Changing a minibinder against a lectin-like protein from Polypteridae

The target was a lectin-like protein from Polypteridae, possibly a single domain of it: MWRRSGAALLLLLSVQVQAQAGMDDCPNDWEQFNNFCYKFVKNAMTWIDAEVFCMEQRGRGSHLVSVHSDEENAFLTNFIKKKDGGATLSWMGGTDCYKEGTWLWNDGTSWNYVKWNLGEPNNFLIENCVLINYMVPGGWNDMSCNNKNSFVCKASRVL

The starting minibinder had this sequence: SEEDRKKLERKLAKYRRHARRAAELIEEAKKEGASEVDLRSYEIMLADAQFRAEATEKAIEKISQ

A model of the two together, with the target as the first chain:
Amino acid sequence: MWRRSGAALLLLLSVQVQAQAGMDDCPNDWEQFNNFCYKFVKNAMTWIDAEVFCMEQRGRGSHLVSVHSDEENAFLTNFIKKKDGGATLSWMGGTDCYKEGTWLWNDGTSWNYVKWNLGEPNNFLIENCVLINYMVPGGWNDMSCNNKNSFVCKASRVL
Amino acid sequence: SEEDRKKLERKLAKYRRHARRAAELIEEAKKEGASEVDLRSYEIMLADAQFRAEATEKAIEKISQ
């Protein structure tokens, strides 16, 4: 009883410590906001190449960033400014290429928040992907997915 | 159809407005000594708006024969 109770307690404590440590640490060159890690990549890529690049980072469901609140949008805007010195046009993980006018996040999260600039999006004839920092810091617009832009990857802190 | 032409003409006006605004941002940035990051971003916006305007002009031409 005594020795078995001590071993079970040590196992439970070890599991709890590992789970909390895994939740708290973002890799070097990634920045934490809430339960996520973010990486700015200055090297300009097409939208699909940027998504593939993000997916290859750490292998933990890293994708081009999705944004779900004003607070996350403000964090992202300030993060890009910190990393690159200005309001750099940056790819996010949103696209309507599967059905015009129907926007989806590549990470499979719900399309429940937008920060479109006035009169956007303007997708009629060309496949569109979403950018942040179009004309105004933090403002969204769509652009041809074949343009090369800097981008932000997002990953969960939880395995 | 006339409805399709009107939609394309509205989009063309929008892309031309975006191109003008991006050009204004470039000029303002040059006057203020803005960073290379800001200038690059505005130049990308200008190029995209011009590309979309050209594509829209061609689409209007196709509808018109």

All structures here were modelled, so every effect on binding is a prediction rather than a measurement.

The first candidate put phenylalanine in place of Lys11, in the binder's first helix, and proline in place of Val37, in its second. Neither old residue had reliable contacts, since the starting design never settled on the target. What these changes produced was tighter predicted binding, and the candidate became the parent sequence. Phe11 rested on the target's Asn122 and Phe124, and Pro37 on its Asp84, perhaps giving each helix a foothold.

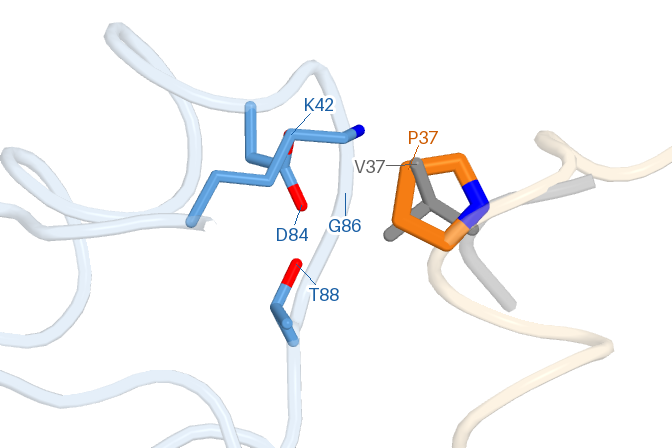
Proline in place of Val37 is shown near Asp84 and Gly86, with the old side chain gray, the new one orange and target residues blue. In every panel, a dashed line is a polar contact in that particular model; only those that persist from model to model count as bonds in the text.

Next came valine in place of Ser41 and isoleucine in place of Ala55, both in the second helix. Ser41 had lain against the target's Leu89 and hydrogen-bonded to its backbone, while Ala55 had no lasting contact. Bearing these substitutions, the binder was predicted to bind less strongly, and they were dropped. No dependable pose emerged, possibly because valine is bulkier and lacks serine's hydroxyl.

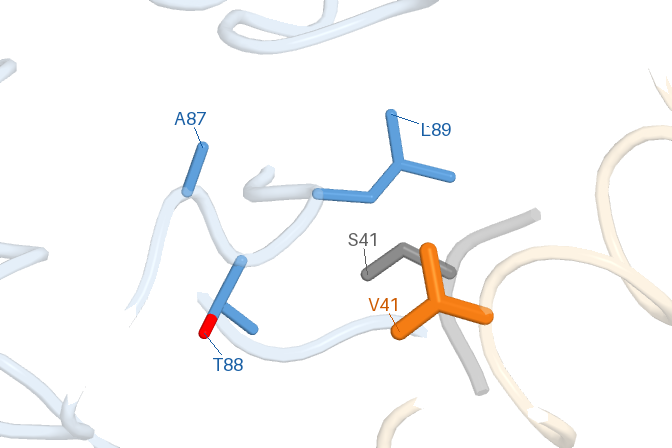
Valine in place of Ser41 is shown beside the target's Ala87, Thr88 and Leu89.

The third candidate had glycine in place of Pro37, which touched the target's Asp84, and leucine in place of Met45, which nestled against its Leu89, Tyr134 and Met135. With these in place, the binder underperformed the parent sequence in the prediction. Its position became uncertain. Glycine may have loosened the helix, or branched leucine may have fitted less well than flexible methionine.

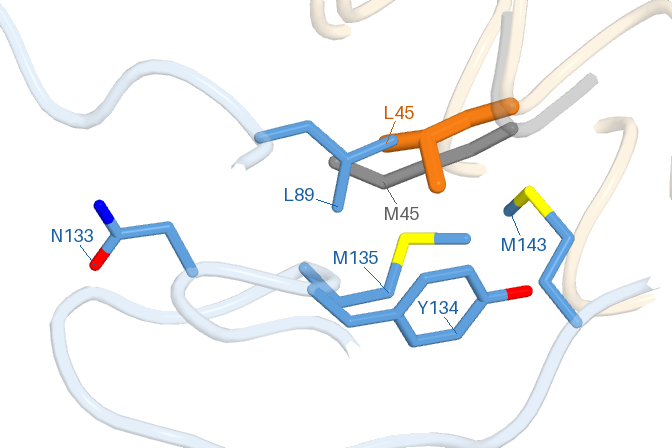
Leucine in place of Met45 is shown among the target's Leu89, Tyr134 and Met135.

Then we had glutamine in place of both Phe11 and Arg52. Phe11 had leaned on the target's Asn122 and Phe124; Arg52, in the second helix, had touched its Asn123 and Ile126 and hydrogen-bonded to Asn128. This pair strongly favored predicted binding and was carried forward. Gln11 hydrogen-bonded to the backbone of target Phe124, while Gln52 only grazed Ile126 and Ser144. The binder's Asp4 and Lys7 also reached Phe124, although its Lys14 lost a bond to Asn122 and its Tyr15 stopped leaning on Asn123. The first helix seemed to have found a better seat along this loop.

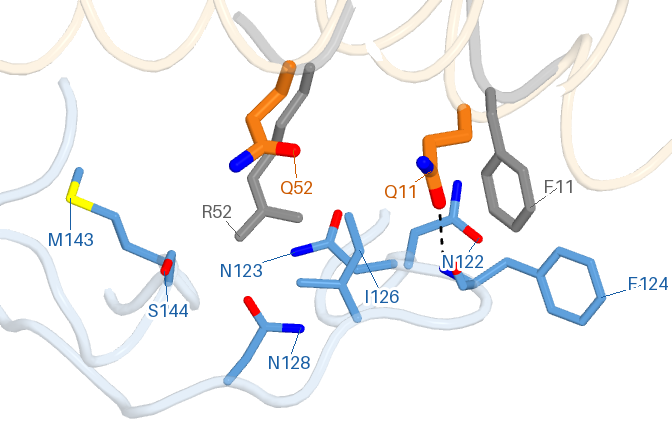
Glutamines in place of Phe11 and Arg52 are shown with the target's Asn122, Phe124, Ile126 and Asn128.

The fifth candidate tried methionine in place of Gln11, with its new backbone bond, and histidine in place of Asp48, a second-helix residue that touched the target's Met143 and hydrogen-bonded to its Asn147. What this produced was far weaker predicted binding, so the parent sequence stayed. The model could no longer place the binder reliably. Both changes disturbed a polar link, and either could have been responsible.

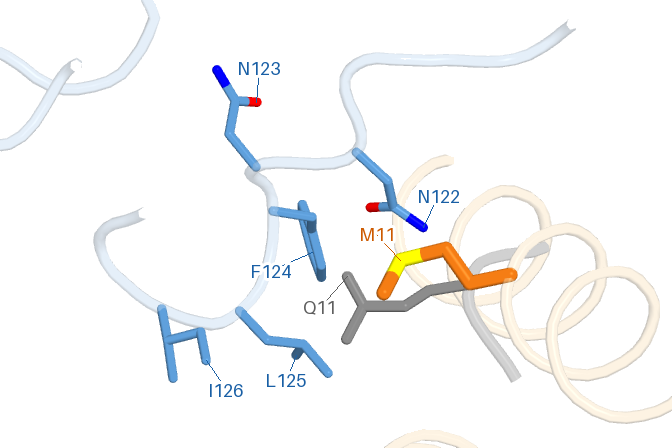
Methionine in place of Gln11 is shown along the target's Asn122 to Ile126.

Phenylalanine in place of Tyr15 came next, with proline in place of Ser35 in the loop between the helices. Tyr15 had hydrogen-bonded to the target's Asn123, and Ser35 to the backbone of its Gly85. Bearing both, the binder was expected to bind more strongly, and it became the parent sequence. Phe15 settled against target Ile126, Pro35 skimmed Gly85 and Gly86, and the binder's Pro37 gained contact with Gly86. Nonpolar contact and a stiffer loop may have outweighed the lost hydrogen bonds.

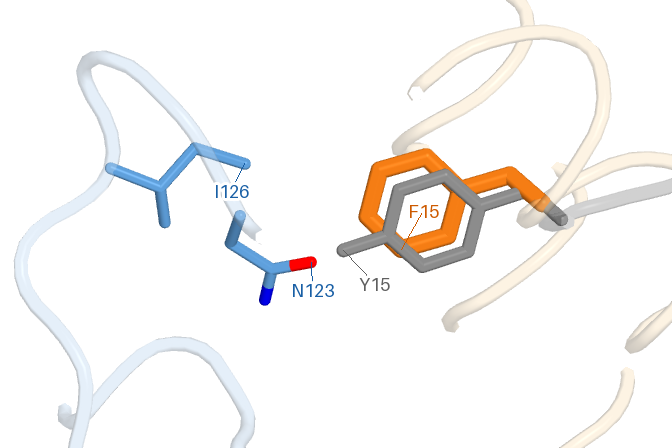
Phenylalanine in place of Tyr15 is shown with the target's Asn123 and Ile126.

The seventh candidate placed histidine in place of Phe15, the partner of target Ile126, and methionine in place of His18. That first-helix histidine had hydrogen-bonded to the target's Glu120 and Tyr134 and pressed against Tyr134 and Met135. With these in place, the binder fell far below the parent sequence in predicted binding. His15 merely brushed Asn123, and Met18 kept the packing without the bonds. The binder's Ser41 gained a backbone bond to Ala87, but its Lys14 lost bonds to Asn122 and Asn123, and its Asp4 left Phe124. The first helix had probably lost its grip.

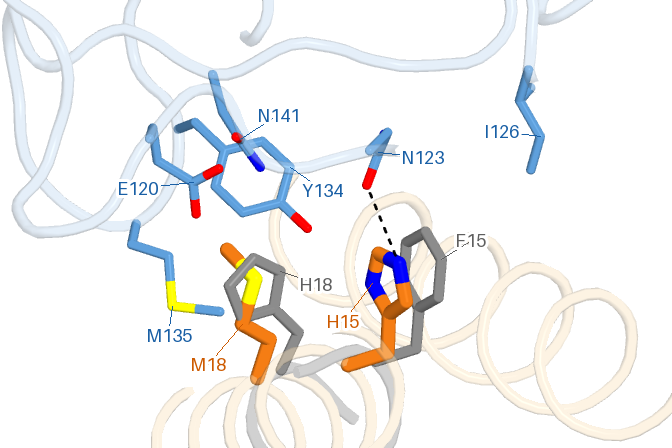
Histidine in place of Phe15 and methionine in place of His18 are shown near the target's Glu120, Ile126, Tyr134 and Met135.

Aspartate in place of His18 was then paired with asparagine in place of Ser41, altering the residues bonded to the target's Glu120 and Tyr134 and to its Leu89 backbone. The pair strongly disfavored predicted binding and was discarded. Asp18 still bonded to Tyr134 but sat near the like-charged Glu120, while Asn41 bonded to the backbones of both Ala87 and Leu89. The binder's Arg40 lost its salt bridge to Asp84, and its Lys14 a bond to Asn122. Charge repulsion, or displacement by the larger asparagine, might explain the decline.

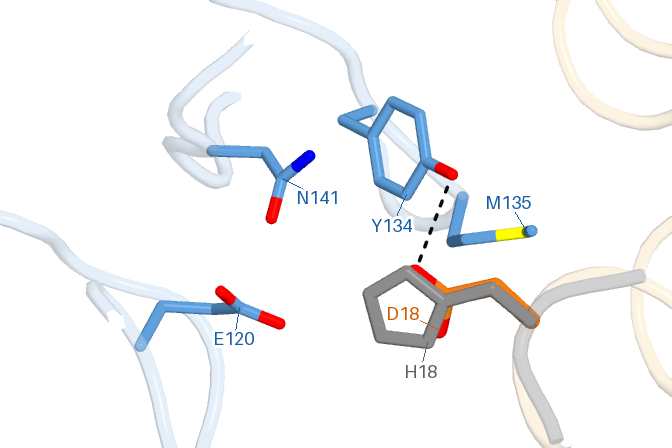
Aspartate in place of His18 is shown with the target's Glu120, Tyr134 and Met135.

The ninth candidate again had aspartate in place of His18, now with isoleucine in place of Ala22, a first-helix residue that scarcely reached the target's Met135. What this combination produced was tighter predicted binding, making it the parent sequence. Both new residues lay against Met135, though Asp18 remained near Glu120 and the binder's Lys14 again lost its bond to Asn122. Isoleucine plausibly supplied hydrophobic contact that alanine could not. Asp18 was evidently tolerable, which cast suspicion on Asn41 in the previous candidate.

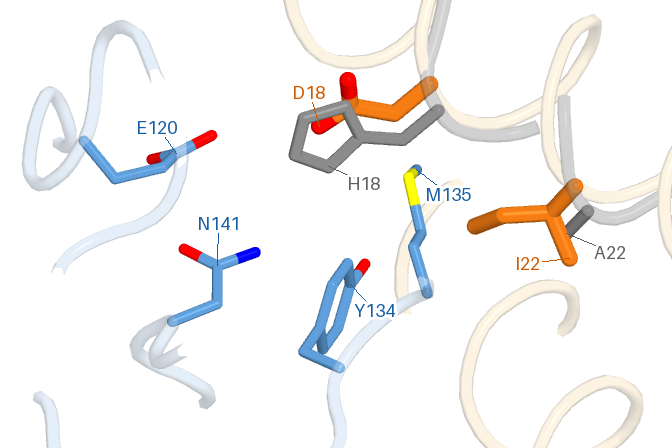
Aspartate in place of His18 and isoleucine in place of Ala22 are shown near the target's Glu120 and Met135.

Next were glutamate in place of Asp38 and proline in place of Ser41, second-helix residues that had hydrogen-bonded to the target backbone at Ala87 and Leu89, respectively. Bearing these substitutions, the binder was predicted to bind much less strongly, and neither was kept. It found no settled position. Proline lacks the hydroxyl and can kink a helix, while glutamate may have overreached.

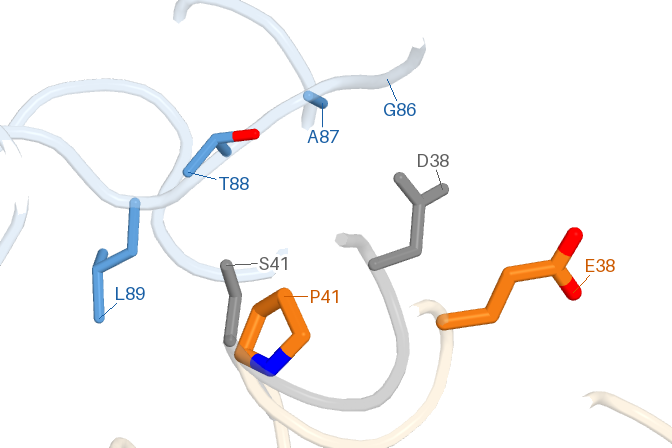
Glutamate in place of Asp38 and proline in place of Ser41 are shown along the target's Gly86 to Leu89.

The eleventh candidate used isoleucine in place of Phe15, by now touching the target's Asn123 and Ile126, and threonine in place of Ser41, beside its Leu89. With these in place, the binder greatly underperformed the parent sequence in the model. Again the pose was unreliable. Threonine retains a hydroxyl, so its extra methyl may have crowded the site, or isoleucine may have been a poor substitute for a flat ring.

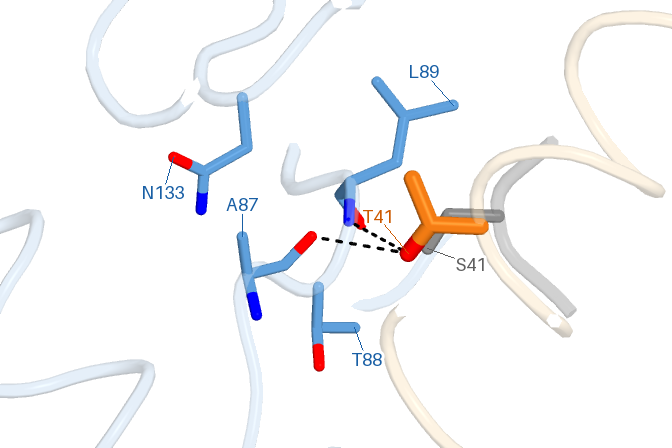
Threonine in place of Ser41 is shown near the target's Thr88, Leu89 and Asn133.

Then came tyrosine in place of Arg40 and valine in place of Asp48. Arg40, in the second helix, had formed a salt bridge with the target's Asp84 despite its nearby Lys42, and Asp48 had bonded to its Asn147. These changes heavily disfavored predicted binding and were dropped. The binder docked differently, with Tyr40 on target Asn106 and Gly108, and Val48 among residues including Trp47, Ile48 and Cys97. The polar side chains had presumably helped specify the earlier site.

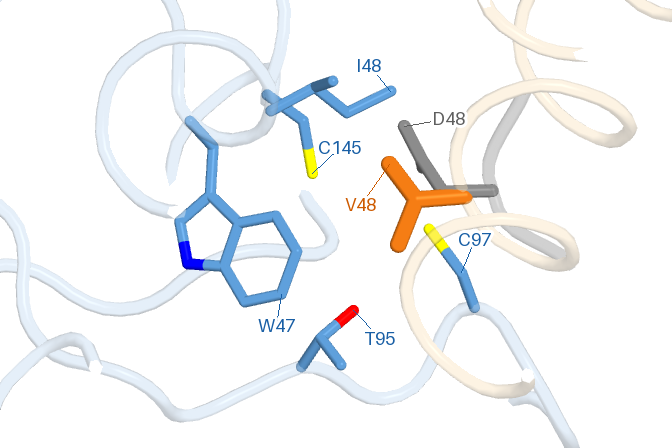
Valine in place of Asp48 is shown near the target's Trp47, Ile48 and Cys97, with the old binder laid onto the new pose.

The thirteenth candidate had glutamate in place of Asp18, which lay on the target's Met135, and alanine in place of Asp48, which met its Met143 and Asn147. What they produced was much weaker predicted binding, leaving the parent sequence unchanged. No trustworthy pose remained. Alanine could not keep the bond to Asn147, and glutamate may have pushed negative charge closer to target Glu120.

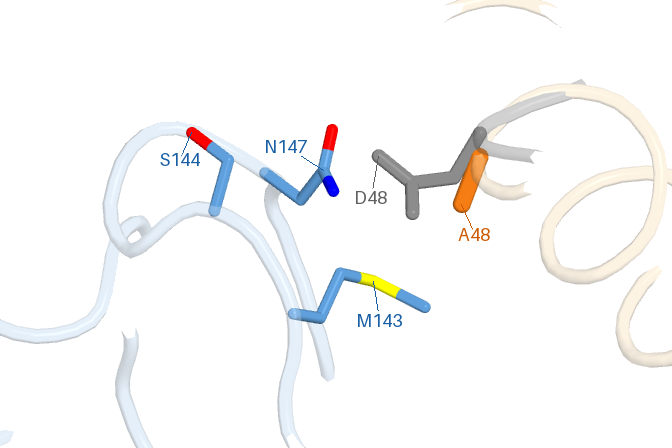
Alanine in place of Asp48 is shown by the target's Met143 and Asn147, with the variant laid onto the earlier pose.

Histidine in place of Gln11 followed, with asparagine in place of Leu25 in the same helix. Gln11 had touched the target's Asn123 and bonded to its Phe124 backbone, and Leu25 had covered Met135. Bearing this pair, the binder was expected to bind less strongly, and it was set aside. His11 touched Phe124 without the bond, Asn25 hardly reached Met135, and the binder's Asp4, Phe15 and Asp18 all lost contacts. The helix apparently loosened at both ends.

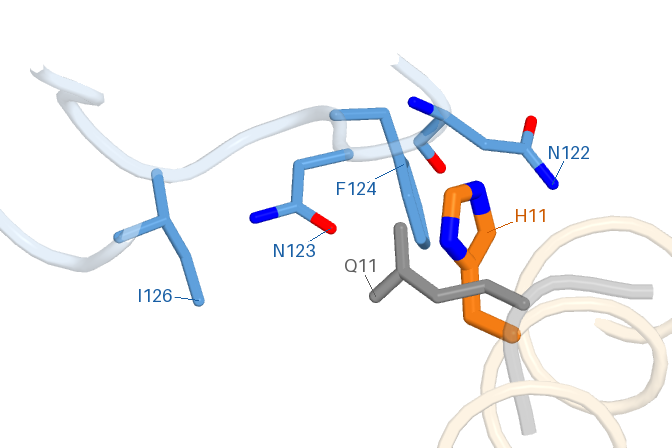
Histidine in place of Gln11 is shown with the target's Asn123, Phe124 and Ile126.

The fifteenth candidate put glutamine in place of Asp38 and threonine in place of Arg40, the partners of the target's Ala87 backbone and Asp84. With these in place, the binder underperformed the parent sequence in the prediction. Gln38 only grazed Ala87, Thr40 held no lasting contact, and the binder's Pro37 left Gly86. Losing both polar links probably weakened this end of the helix.

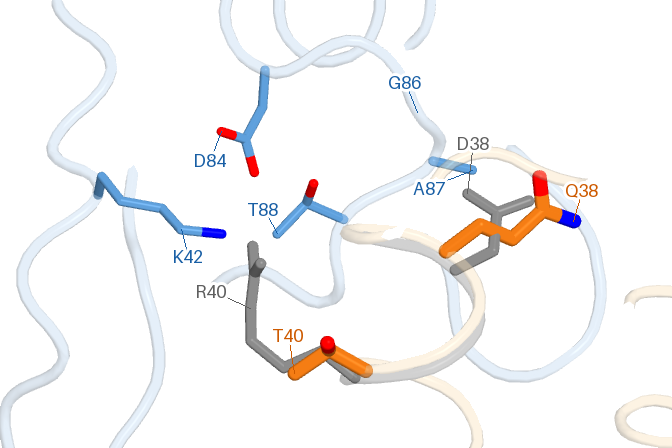
Glutamine in place of Asp38 and threonine in place of Arg40 are shown near the target's Asp84 and Ala87.

Another candidate had methionine in place of Leu8, which rested on the target's Phe124 from the first helix, and asparagine in place of Asp38, bonded to its Ala87. These changes had a roughly neutral influence on predicted binding, and the parent sequence was retained. Met8 just brushed target Leu125, and the binder's Asp4 and Phe15 lost their contacts with Phe124 and Ile126. Asn38 kept the backbone bond, suggesting that length mattered more than charge there.

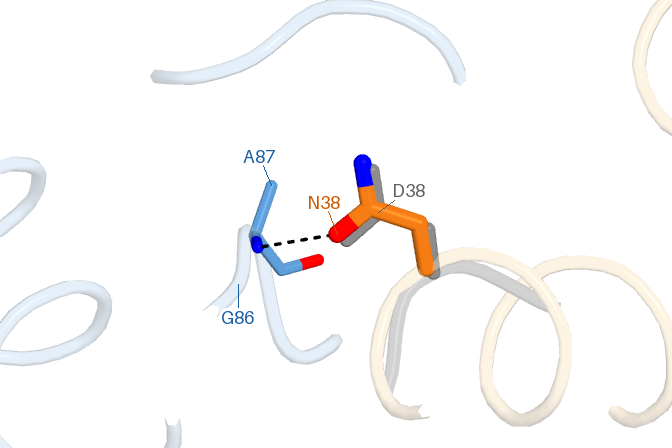
Asparagine in place of Asp38 is shown beside the target's Gly86 and Ala87.

The best design overall was the ninth candidate, which carried Gln11, Phe15, Asp18, Ile22, Pro35, Pro37 and Gln52. It had a confidently modelled interface and far better predicted binding than the start: SEEDRKKLERQLAKFRRDARRIAELIEEAKKEGAPEPDLRSYEIMLADAQFQAEATEKAIEKISQ

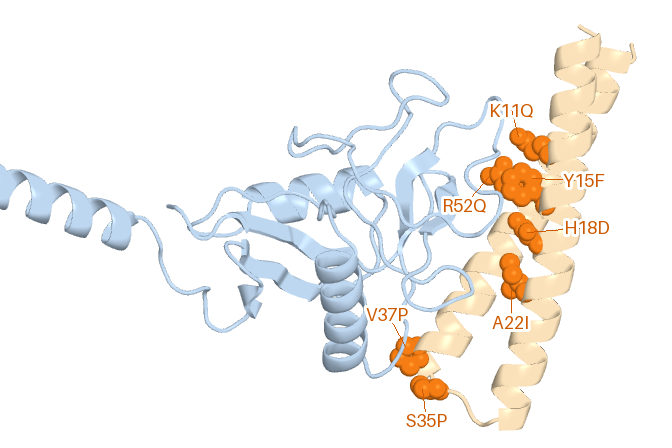
The final complex is shown with the target pale blue, the binder pale orange and side chains differing from the start as orange spheres.

So what did this target want? Since changes came in pairs, each preference was an inference. On the binder's first helix, the predictions favored Gln11 bonding to the target's Phe124 backbone, Lys14 pairing with its Glu120, a phenylalanine at 15 against Ile126, and hydrophobic residues at 22 and 25 over Met135. On the second helix, they favored Pro37, a short aspartate or asparagine at 38, and a small serine at 41 along the target's Gly86 to Leu89. They also favored keeping binder Met45 against target Leu89, Tyr134 and Met135, Arg40 opposite Asp84, and Asp48 opposite Asn147. They argued against longer side chains at 38, anything larger at 41, polar residues at 15 and 25, and giving up the polar links at 11, 40 and 48.